# Covering a Greasy Patch on FliW: Worked Variants of a Nanobody

## The surface and the starting binder

The surface at stake is a largely hydrophobic patch on FliW, a flagellar assembly factor from Solirubrobacterales, with charged residues along its rim. FliW is best known in bacteria as a partner of flagellin. The binder is a nanobody, and it reaches the patch with all three of its loops, CDR1, CDR2 and CDR3. All structures here are computer models, and every effect on binding is a computed estimate, not a laboratory measurement.

Target, FliW: MSSLTIDSSRFGQLEIDSAAVLEFPEGLIGLAGSRYALLADDPEAPFIWLQSLEDASLALPVTNPHRFFADFAVEVVDEDVERLGLDGSSAMDVYVTVRAAPAVEEFTANLKAPILVRAGQAWQVINQAPGCELRVPLFASSETSGAATAGGNAEN

Starting nanobody: QVQLQESGGGLVQAGGSLRLTCALSERISSLASLGWFRQPPGKEREFVASLFLLLSETHYTDSVKGRFTISRDNAENTLYLQMNSLKTEDTAVYYCAARRYRPIMSAEEVDYWGQGTQVTVSS

Folding the sequences together gives this model.
């Protein structure tokens, strides 16, 4: 009951804690399937993999955006607040996907469509916060790495 | 706080081989990047090799490409540098390096340093 065997083309056959399974009731944008495993064996790992349970070839690297973007925030339209119960009464974990590039310093994060996690369920939402774009440099110099507020304080 | 301890340095003849070992006090999986630097006599510490762990991507300074190999053993919490076809120019103190969230490309980017191990290549 507490573990599950899954297949990954990247990692081979894995035995994971069933608590690592996330249900995406609305899926991920542009991808089939609704069940993923968050491969977070080491809670201190700077990057972790979100592995599809329905497609062994689909795994997405994700990270906690607050580790890279001090002013990162999620702002969603009122419809999403109501639909997902995002009234601040429950804590949610947040992840963003990382897009790899041939040069590591060119890696980007998707701050436009963060993933919100609560109680074994997850949703990918459209972030309205200024500066939160699809391909924000992840490893830019400290003065250019404030992508959630990149280039200014115009948010208020 | 990550502690790094190098070993495996010593005296070796040109053309020889040596393997450096770096023991880490934390799991390698808690770090984004590992690397090796060296400080030749009378010179500044310079980049040798790095490993960015997410995709196991390696980088090498040009003078060591094809001769040096960076690798790790997660179960043993150990980073290695295999040095082949050694030259007298490779004589230096070698330092193990780690960075928690970002790749290593220069000495200014390193979060944790080892104590260093001397490698001397004789002609």
């Amino acid at each position: 009951m507490s573990s599950l065997t899954i297949d990954s083309s990247r990692f081979g056959q894995l035995e994971i804690d069933s608590a690592a399974v996330l249900e995406f009731p609305e899926g991920l944008i542009g991808l089939a399937g609704s069940r993923y495993a968050l491969l977070a064996d080491d809670p201190e790992a700077p990057f972790i993999w979100l592995q599809s349970l329905e497609d062994a070839s689909l795994a997405l690297p994700v990270t906690n955006p607050h580790r890279f973007f001090a002013d990162f925030a999620v702002e969603v339209v009122d419809e999403d607040v109501e639909r997902l119960g995002l009234d601040g009464s429950s804590a949610m974990d947040v992840y963003v996907t990382v897009r790899a590039a041939p040069a590591v310093e060119e890696f980007t994060a998707n701050l436009k469509a963060p993933i919100l996690v609560r109680a074994g369920q997850a949703w990918q939402v459209i972030n309205q916060a200024p500066g939160c774009e699809l391909r924000v440099p992840l490893f830019a110099s400290s003065e250019t790495s404030g992508a959630a507020t990149a280039g200014g304080n115009a948010e208020n | 706080q990550v502690q790094l301890q190098e070993s495996g340095g010593g005296l070796v003849q040109a053309g020889g081989s040596l393997r450096l070992t770096c023991a880490l006090s934390e799991r390698i999986s808690s770090l984004a990047s590992l690397g090796w630097f060296r400080q030749p006599p009378g010179k500044e510490r310079e980049f040798v090799a790095s490993l960015f762990l997410l995709l196991s991507e390696t980088h090498y300074t040009d003078s060591v490409k094809g001769r040096f190999t960076i690798s790790r053993d997660n179960a043993e919490n150990t980073l290695y540098l295999q040095m082949n076809s050694l030259k007298t120019e490779d004589t230096a103190v070698y330092y193990c390096a780690a960075r928690r969230y970002r790749p290593i490309m220069s000495a200014e980017e390193v979060d944790y340093w080892g104590q260093g191990t001397q490698v001397t290549v004789s002609s």

Residues are numbered sequentially along each chain as shown.

On the target, Phe47, Trp49, Pro61, Val104, Phe107 and Phe139 form the greasy centre. Arg67 and Phe68 lie on a helix to one side, and a loop carrying Asp42, Glu44 and Pro46 supplies an acidic edge. In the starting model, the binder's CDR2 residues Phe52, Leu54 and Leu55 cover the centre. Its CDR3 residues Tyr101, Arg102 and Pro103 reach the helix and Phe139, while Arg27, Ser29 and Ser30 of CDR1 face the acidic loop.

Each mutation below is made on the incumbent, the best variant so far.

## The CDR3 tip and the target's helix

For binding to the target, is the Tyr101 to Trp variant predicted to be an upgrade or a downgrade?

Result: An upgrade, by prediction, and the new incumbent. Tyr101 of the binder rests on the target's Pro46, Arg67 and Phe68, and Trp101 rests on the same three. The contact list does not change, so the gain may come from the larger aromatic surface.

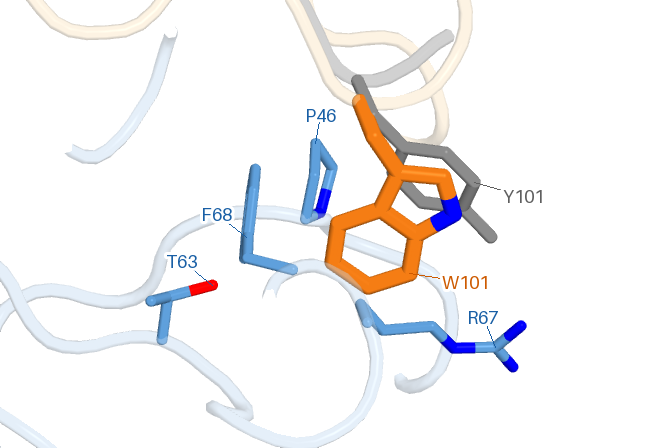
Tyr101 to Trp in the binder, old side chain gray and new one orange, with target residues Pro46, Thr63, Arg67 and Phe68 in blue. The close-ups each come from a single predicted structure, whose polar contacts are dashed; a bond that most other predictions lack is treated as absent in the text.

Does the variant with Arg27 to Leu, Leu55 to Phe and Arg100 to Ser bind the target more tightly than the incumbent does?

Result: No, far less tightly, according to the prediction; the incumbent stays. Before the change, Arg27 in CDR1 forms a salt bridge with the target's Asp42, Leu55 in CDR2 sits against Trp49, and Arg100 in CDR3 only grazes Pro46. The new side chains cannot be placed reliably. Losing the positive charge opposite Asp42 may contribute, but the three mutations are not separated.

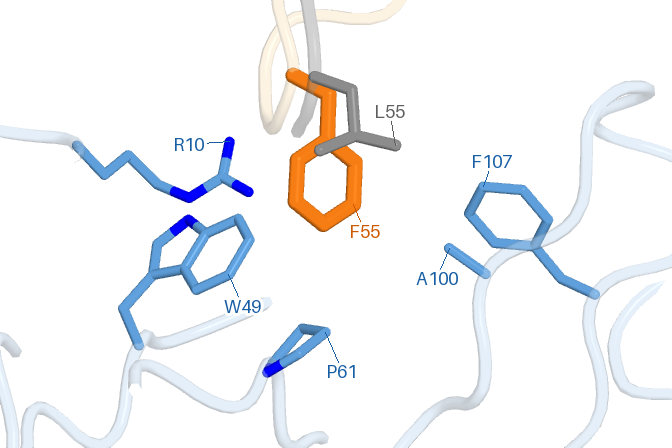
Leu55 to Phe, laid onto the earlier design's pose, near target residues Arg10, Trp49, Pro61, Ala100 and Phe107.

Is Trp101 to Arg likely to hurt the interaction with the target?

Result: Yes, the prediction is that it hurts it badly, and the incumbent stays. Arg101 keeps contact with the target's Arg67 and Phe68 and gains a hydrogen bond to the backbone of Arg67, but it no longer touches Pro46. The binder's Arg102 also loses its packing on Phe68. The likely problem is two positive charges, Arg101 and the target's Arg67, held close together.

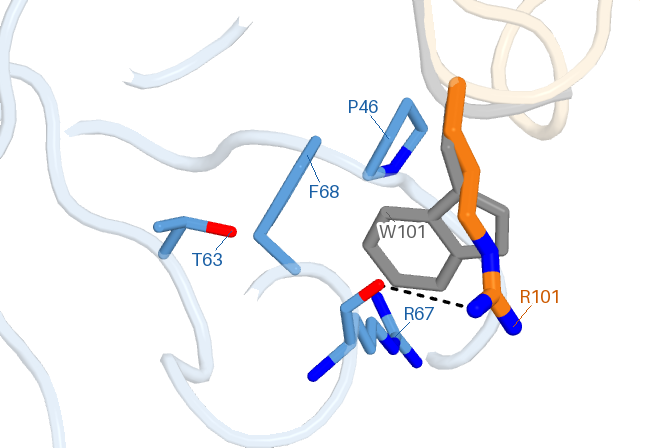
Trp101 to Arg near target residues Pro46, Thr63, Arg67 and Phe68.

For binding to the target, is the variant with Leu31 to Thr, Arg99 to His and Arg102 to Asp an upgrade or a downgrade?

Result: A downgrade, and a large one by prediction; the incumbent stays. In the incumbent, Arg102 lies on the target's Phe68 and Phe139, and its side chain hydrogen-bonds to the backbone of Ala140. Leu31 has only a glancing contact with Pro46, and Arg99 has no steady one. No mutated side chain has a trustworthy position. Asp102 is shorter and reverses the charge, which plausibly costs those contacts, though the trio cannot be untangled.

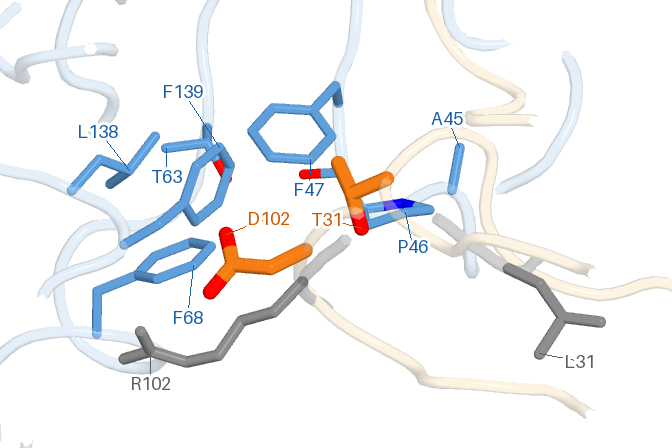
Arg102 to Asp and Leu31 to Thr, laid onto the earlier design's pose, near target residues Ala45, Pro46, Phe47, Thr63, Phe68, Leu138 and Phe139.

## CDR1 at the acidic loop, with CDR3 alongside

Does the Ser30 to Trp variant bind the target more tightly than the incumbent does?

Result: No, far less tightly, the model predicts, and the incumbent stays. Ser30 in CDR1 touches the target's Glu44, and its backbone hydrogen-bonds to Asp42. Trp30 has no dependable placement. Its bulk may not suit this spot, but the contacts alone do not explain so large a loss.

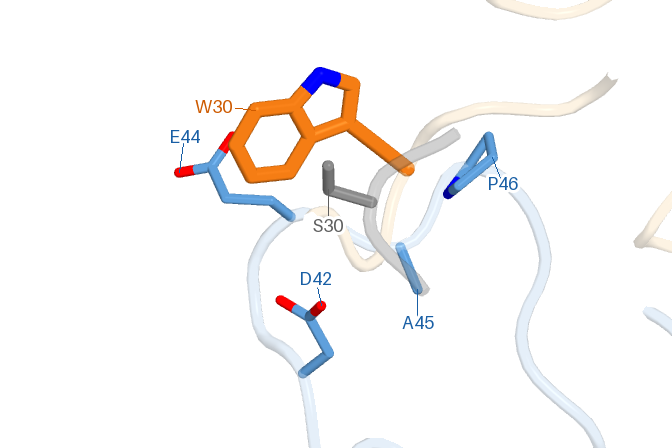
Ser30 to Trp, laid onto the earlier design's pose, near target residues Asp42, Glu44, Ala45 and Pro46.

Is the combination of Ser30 to Arg, Trp101 to Arg and Pro103 to Gly likely to hurt the interaction with the target?

Result: Yes, it is expected to hurt it severely; the incumbent stays. The contacts at risk are Ser30 with the target's Asp42 and Glu44, Trp101 with Pro46, Arg67 and Phe68, and Pro103 with Val104 and Phe139. None of the replacements is confidently positioned. Arg101 alone already fares far worse, so it is a probable contributor; the shares of Arg30 and Gly103 remain unknown.

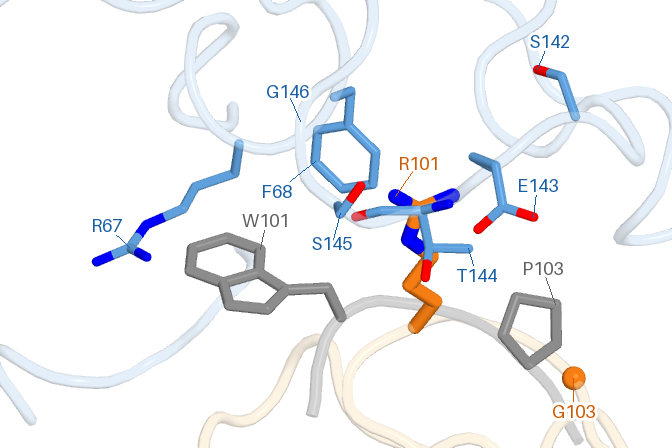
Trp101 to Arg and Pro103 to Gly, laid onto the earlier design's pose, near target residues Arg67, Phe68, Ser142, Glu143, Thr144, Ser145 and Gly146.

## CDR2 on the hydrophobic centre, with its neighbours

For binding to the target, is the variant with Leu54 to Ile, Trp101 to Asn and Arg102 to Tyr an upgrade or a downgrade?

Result: A downgrade, predicted to be large, so the incumbent stays. Ile54 keeps the target's Phe47 and Trp49 but trades Pro61 for Ile48. Asn101 hydrogen-bonds to Arg67 yet keeps only Phe68 of the old packing. Tyr102 still covers Phe68 and Phe139 but lacks Arg102's hydrogen bond to the backbone of Ala140. Lost aromatic surface at 101 is a reasonable suspect, not an isolated cause.

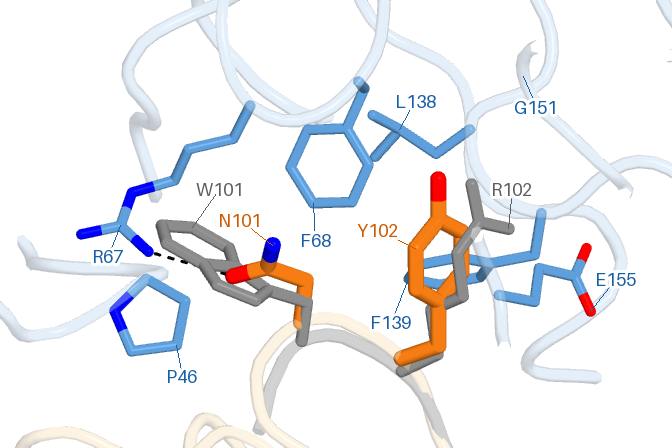
Arg102 to Tyr and Trp101 to Asn near target residues Pro46, Arg67, Phe68, Leu138, Phe139, Gly151 and Glu155.

Does the Phe52 to Val variant bind the target more tightly than the incumbent does?

Result: No, the prediction is far weaker binding; the incumbent stays. Phe52 in CDR2 sits among the target's Phe47, Val104, Phe107 and Phe139. Val52 is also hydrophobic, but its position is uncertain. It is much smaller and not aromatic, so it probably cannot fill the same space.

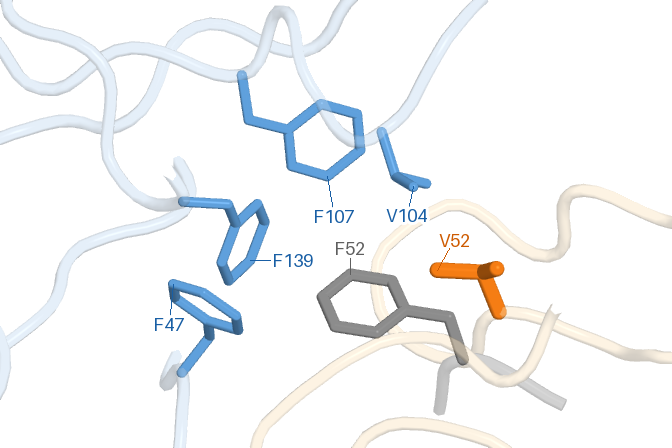
Phe52 to Val near target residues Phe47, Val104, Phe107 and Phe139.

Is Ala32 to Val likely to hurt the interaction with the target?

Result: Yes, by a wide margin in the prediction, and the incumbent stays. Ala32 in CDR1 touches the target's Pro46; Val32 keeps that contact and adds Phe139. Elsewhere, though, Ser30 loses its backbone hydrogen bond to Asp42, and Arg102 loses its packing on Phe68. The extra bulk may disturb neighbouring loops.

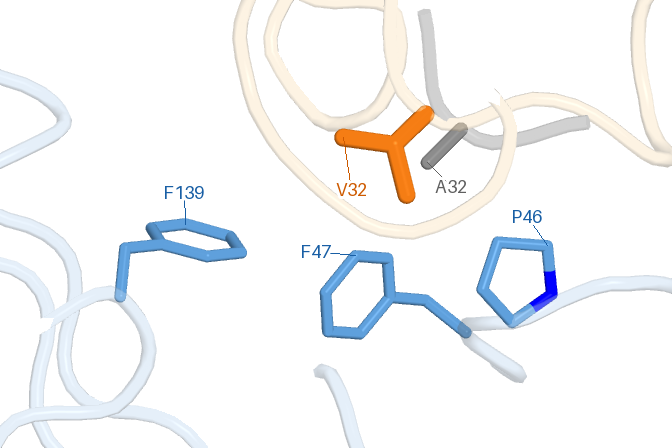
Ala32 to Val near target residues Pro46, Phe47 and Phe139.

For binding to the target, is the variant with Leu31 to Phe, Phe52 to Leu and Leu54 to Arg an upgrade or a downgrade?

Result: A downgrade, again a large one by prediction; the incumbent stays. Phe52 and Leu54 together cover the target's Phe47, Trp49, Pro61, Val104, Phe107 and Phe139, whereas Leu31 barely meets Pro46. The replacements have no reliable pose. A charged Arg54 is a poor match for greasy surroundings, but its effect is not isolated from the other two.

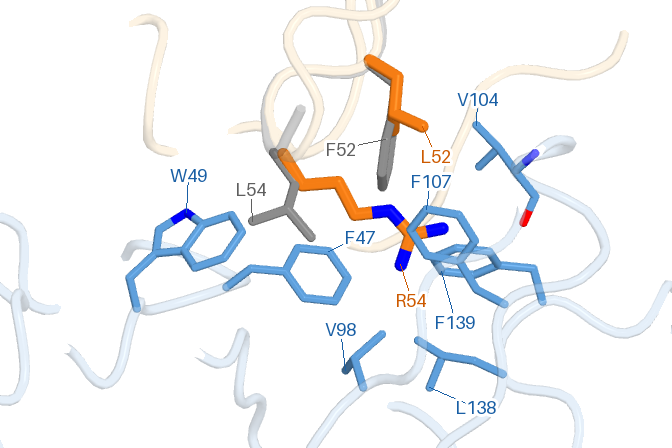
Leu54 to Arg and Phe52 to Leu, laid onto the earlier design's pose, near target residues Phe47, Trp49, Val98, Val104, Phe107, Leu138 and Phe139.

## All three loops, revisited

Does the Trp101 to Ser variant bind the target more tightly than the incumbent does?

Result: No, it is predicted to bind far less tightly, and the incumbent stays. Ser101 still touches the target's Phe68 but gives up Pro46 and Arg67. A small polar side chain likely offers too little surface here.

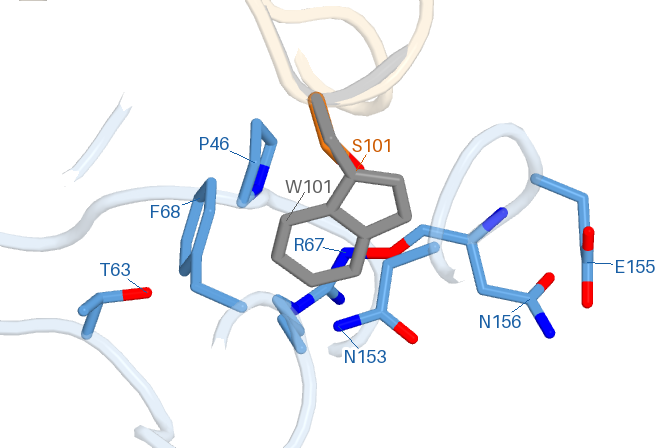
Trp101 to Ser near target residues Pro46, Thr63, Arg67, Phe68, Asn153, Glu155 and Asn156.

Is the combination of Ser30 to Asp, Leu54 to Val and Leu55 to Phe likely to hurt the interaction with the target?

Result: Yes, it likely hurts it, clearly though not drastically; the incumbent stays. Phe55 goes from touching Trp49 to touching the target's Phe47, Pro61, Val98, Ala100 and Phe107. Val54 keeps Phe47 and Trp49 but loses Pro61. Asp30 shares a backbone-to-backbone hydrogen bond with Glu44, while neighbouring Ser29 loses its contacts with Asp42. Adding a negative charge beside an acidic loop may outweigh the new packing, but the mutations are not tested apart.

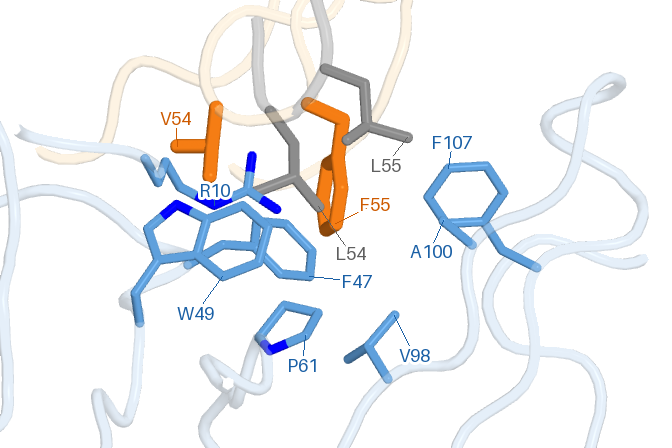
Leu55 to Phe and Leu54 to Val near target residues Arg10, Phe47, Trp49, Pro61, Val98, Ala100 and Phe107.

For binding to the target, is the variant with Ser30 to Tyr, Leu54 to Ile and Leu55 to Asn an upgrade or a downgrade?

Result: A downgrade, and a large one by prediction, so the incumbent stays. Leu54 and Leu55 hold the target's Phe47, Trp49 and Pro61, and Ser30 meets Asp42 and Glu44. The new side chains are not placed with confidence. Polar Asn55 may fit poorly against Trp49, though no single mutation can be blamed.

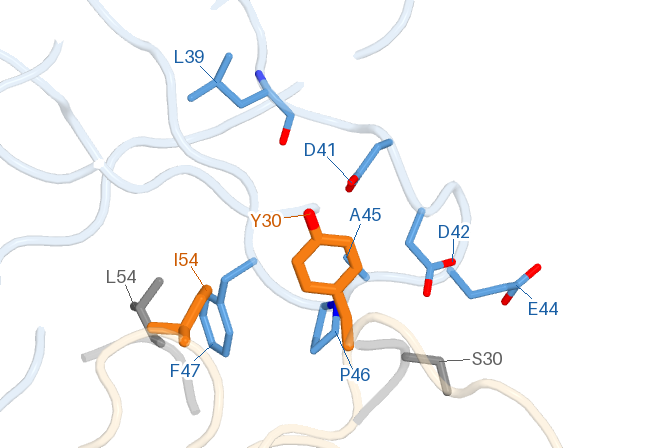
Ser30 to Tyr and Leu54 to Ile, laid onto the earlier design's pose, near target residues Leu39, Asp41, Asp42, Glu44, Ala45, Pro46 and Phe47.

Does the variant with Ser29 to His, Glu57 to Met and Met105 to Asn bind the target more tightly than the incumbent does?

Result: Yes, more tightly, by prediction, and it becomes the incumbent. Glu57 at the edge of CDR2 touches only the target's Val104; Met57 reaches Ala103, Val104 and Phe107. His29 merely grazes the acidic loop, where Ser29 has a hydrogen bond to Asp42, and Ser30 loses its backbone hydrogen bond there too. Residue 105 only brushes Glu105 before and after. Swapping a charge for a hydrophobic side chain at 57 is the likeliest source of the gain, but it is not isolated.

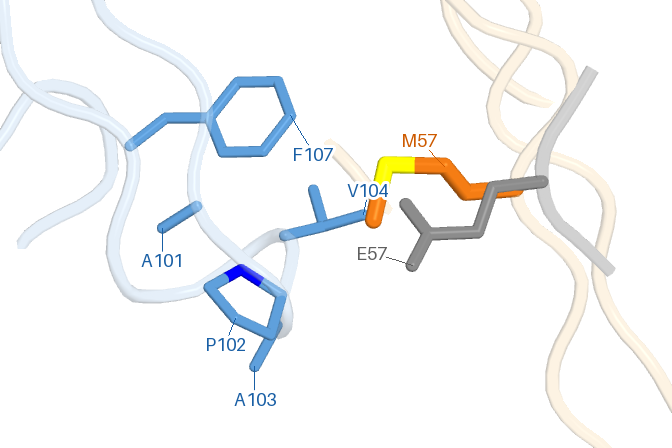
Glu57 to Met near target residues Ala101, Pro102, Ala103, Val104 and Phe107.

Is the combination of Arg100 to Glu, Arg102 to Phe and Pro103 to Gly likely to hurt the interaction with the target?

Result: Yes, and severely, the prediction says; the incumbent stays. Arg102 now hydrogen-bonds to the backbone of the target's Ser142 while still covering Phe68 and Phe139, and Pro103 covers Val104 and Phe139. Arg100 scarcely touches Glu44 and Pro46. The new side chains lack a dependable pose. Phe102 cannot make a side-chain hydrogen bond, which may matter, but the three changes arrive together.

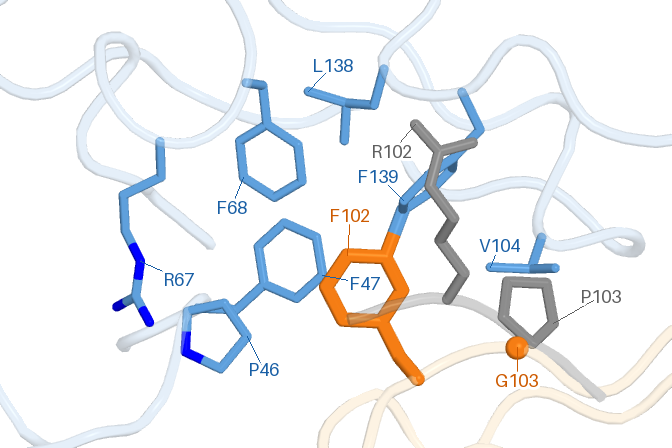
Arg102 to Phe and Pro103 to Gly near target residues Pro46, Phe47, Arg67, Phe68, Val104, Leu138 and Phe139.

For binding to the target, is the Ser30 to Tyr variant an upgrade or a downgrade?

Result: Neither; the prediction is a sideways move, and the incumbent stays. Tyr30 rests on the target's Glu44 just as Ser30 does, and the binder's His29 gains a contact with Asp41. That extra contact brings no visible benefit, perhaps because this rim is peripheral.

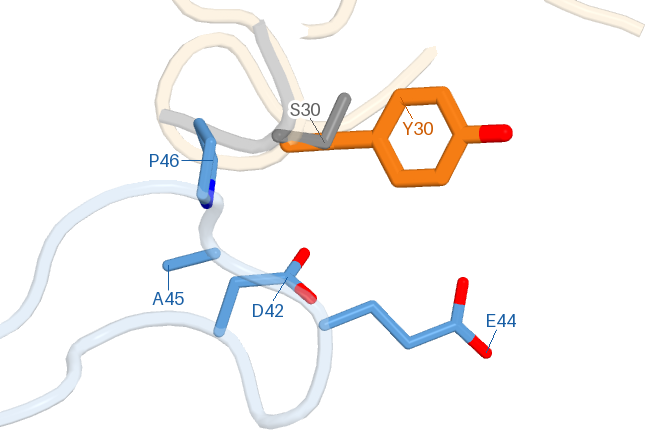
Ser30 to Tyr near target residues Asp42, Glu44, Ala45 and Pro46.

Does the variant with Ala32 to Val, Phe52 to Asn and Asn105 to Leu bind the target more tightly than the incumbent does?

Result: No, far less tightly, as predicted, and the incumbent stays. Ala32 touches the target's Pro46, Phe52 fills the space among Phe47, Val104, Phe107 and Phe139, and Asn105 barely meets Glu105. None of the replacements settles into a reliable position. Val32 alone fares far worse on an earlier incumbent, and polar Asn52 is a poor match for greasy neighbours, so both are suspects.

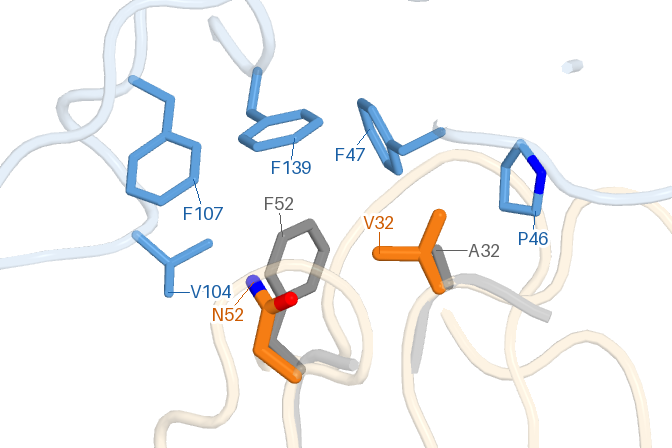
Phe52 to Asn and Ala32 to Val, laid onto the earlier design's pose, near target residues Pro46, Phe47, Val104, Phe107 and Phe139.

## The best variant

The overall best carries Ser29 to His, Glu57 to Met, Tyr101 to Trp and Met105 to Asn. It is predicted to bind far better than the starting nanobody, with a confidently modelled interface.

Best nanobody: QVQLQESGGGLVQAGGSLRLTCALSERIHSLASLGWFRQPPGKEREFVASLFLLLSMTHYTDSVKGRFTISRDNAENTLYLQMNSLKTEDTAVYYCAARRWRPINSAEEVDYWGQGTQVTVSS

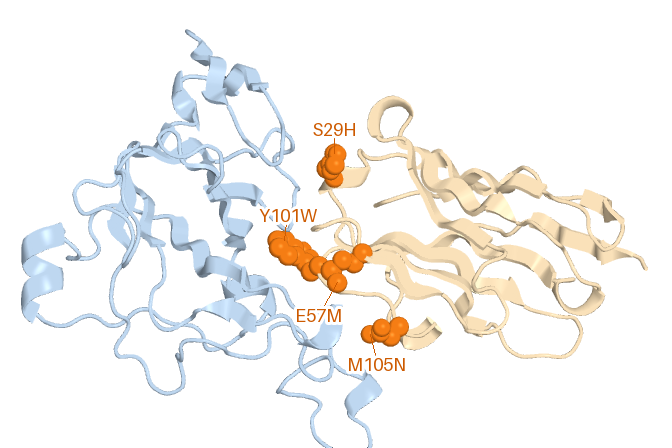
The whole final complex, target pale blue and binder pale orange, with the side chains that differ from the start as orange spheres.

## What this target wants from a binder

The predictions favor a large aromatic side chain at binder position 101, against the target's Pro46, Arg67 and Phe68. Trp does better than Tyr, while Arg and Ser, each tested alone, are far worse. They also favor Phe at 52, in the greasy centre: Val alone is far worse, and Leu and Asn fail in combinations.

At 54 and 55, Leu remains the safest choice, though its replacements are tested only in company. The same caution covers Arg102, which joins packing to a side-chain hydrogen bond with the target's backbone, and Pro103, beside Val104 and Phe139. At 57, hydrophobic Met looks favorable, but it arrives with two other mutations.

In CDR1, small Ala suits position 32, where Val alone is costly. Position 30 is harder to read: Trp is far worse on an earlier incumbent, yet Tyr is neutral on the final one. Arg27 faces the acidic Asp42, and its only replacement, Leu, fails alongside other changes.

What to avoid, then, is shrinking the aromatic anchors, placing positive charge beside the target's Arg67, and adding bulk at 32. Polar or charged side chains against the hydrophobic centre also look unwise, with the reservation that those were tried only in combinations.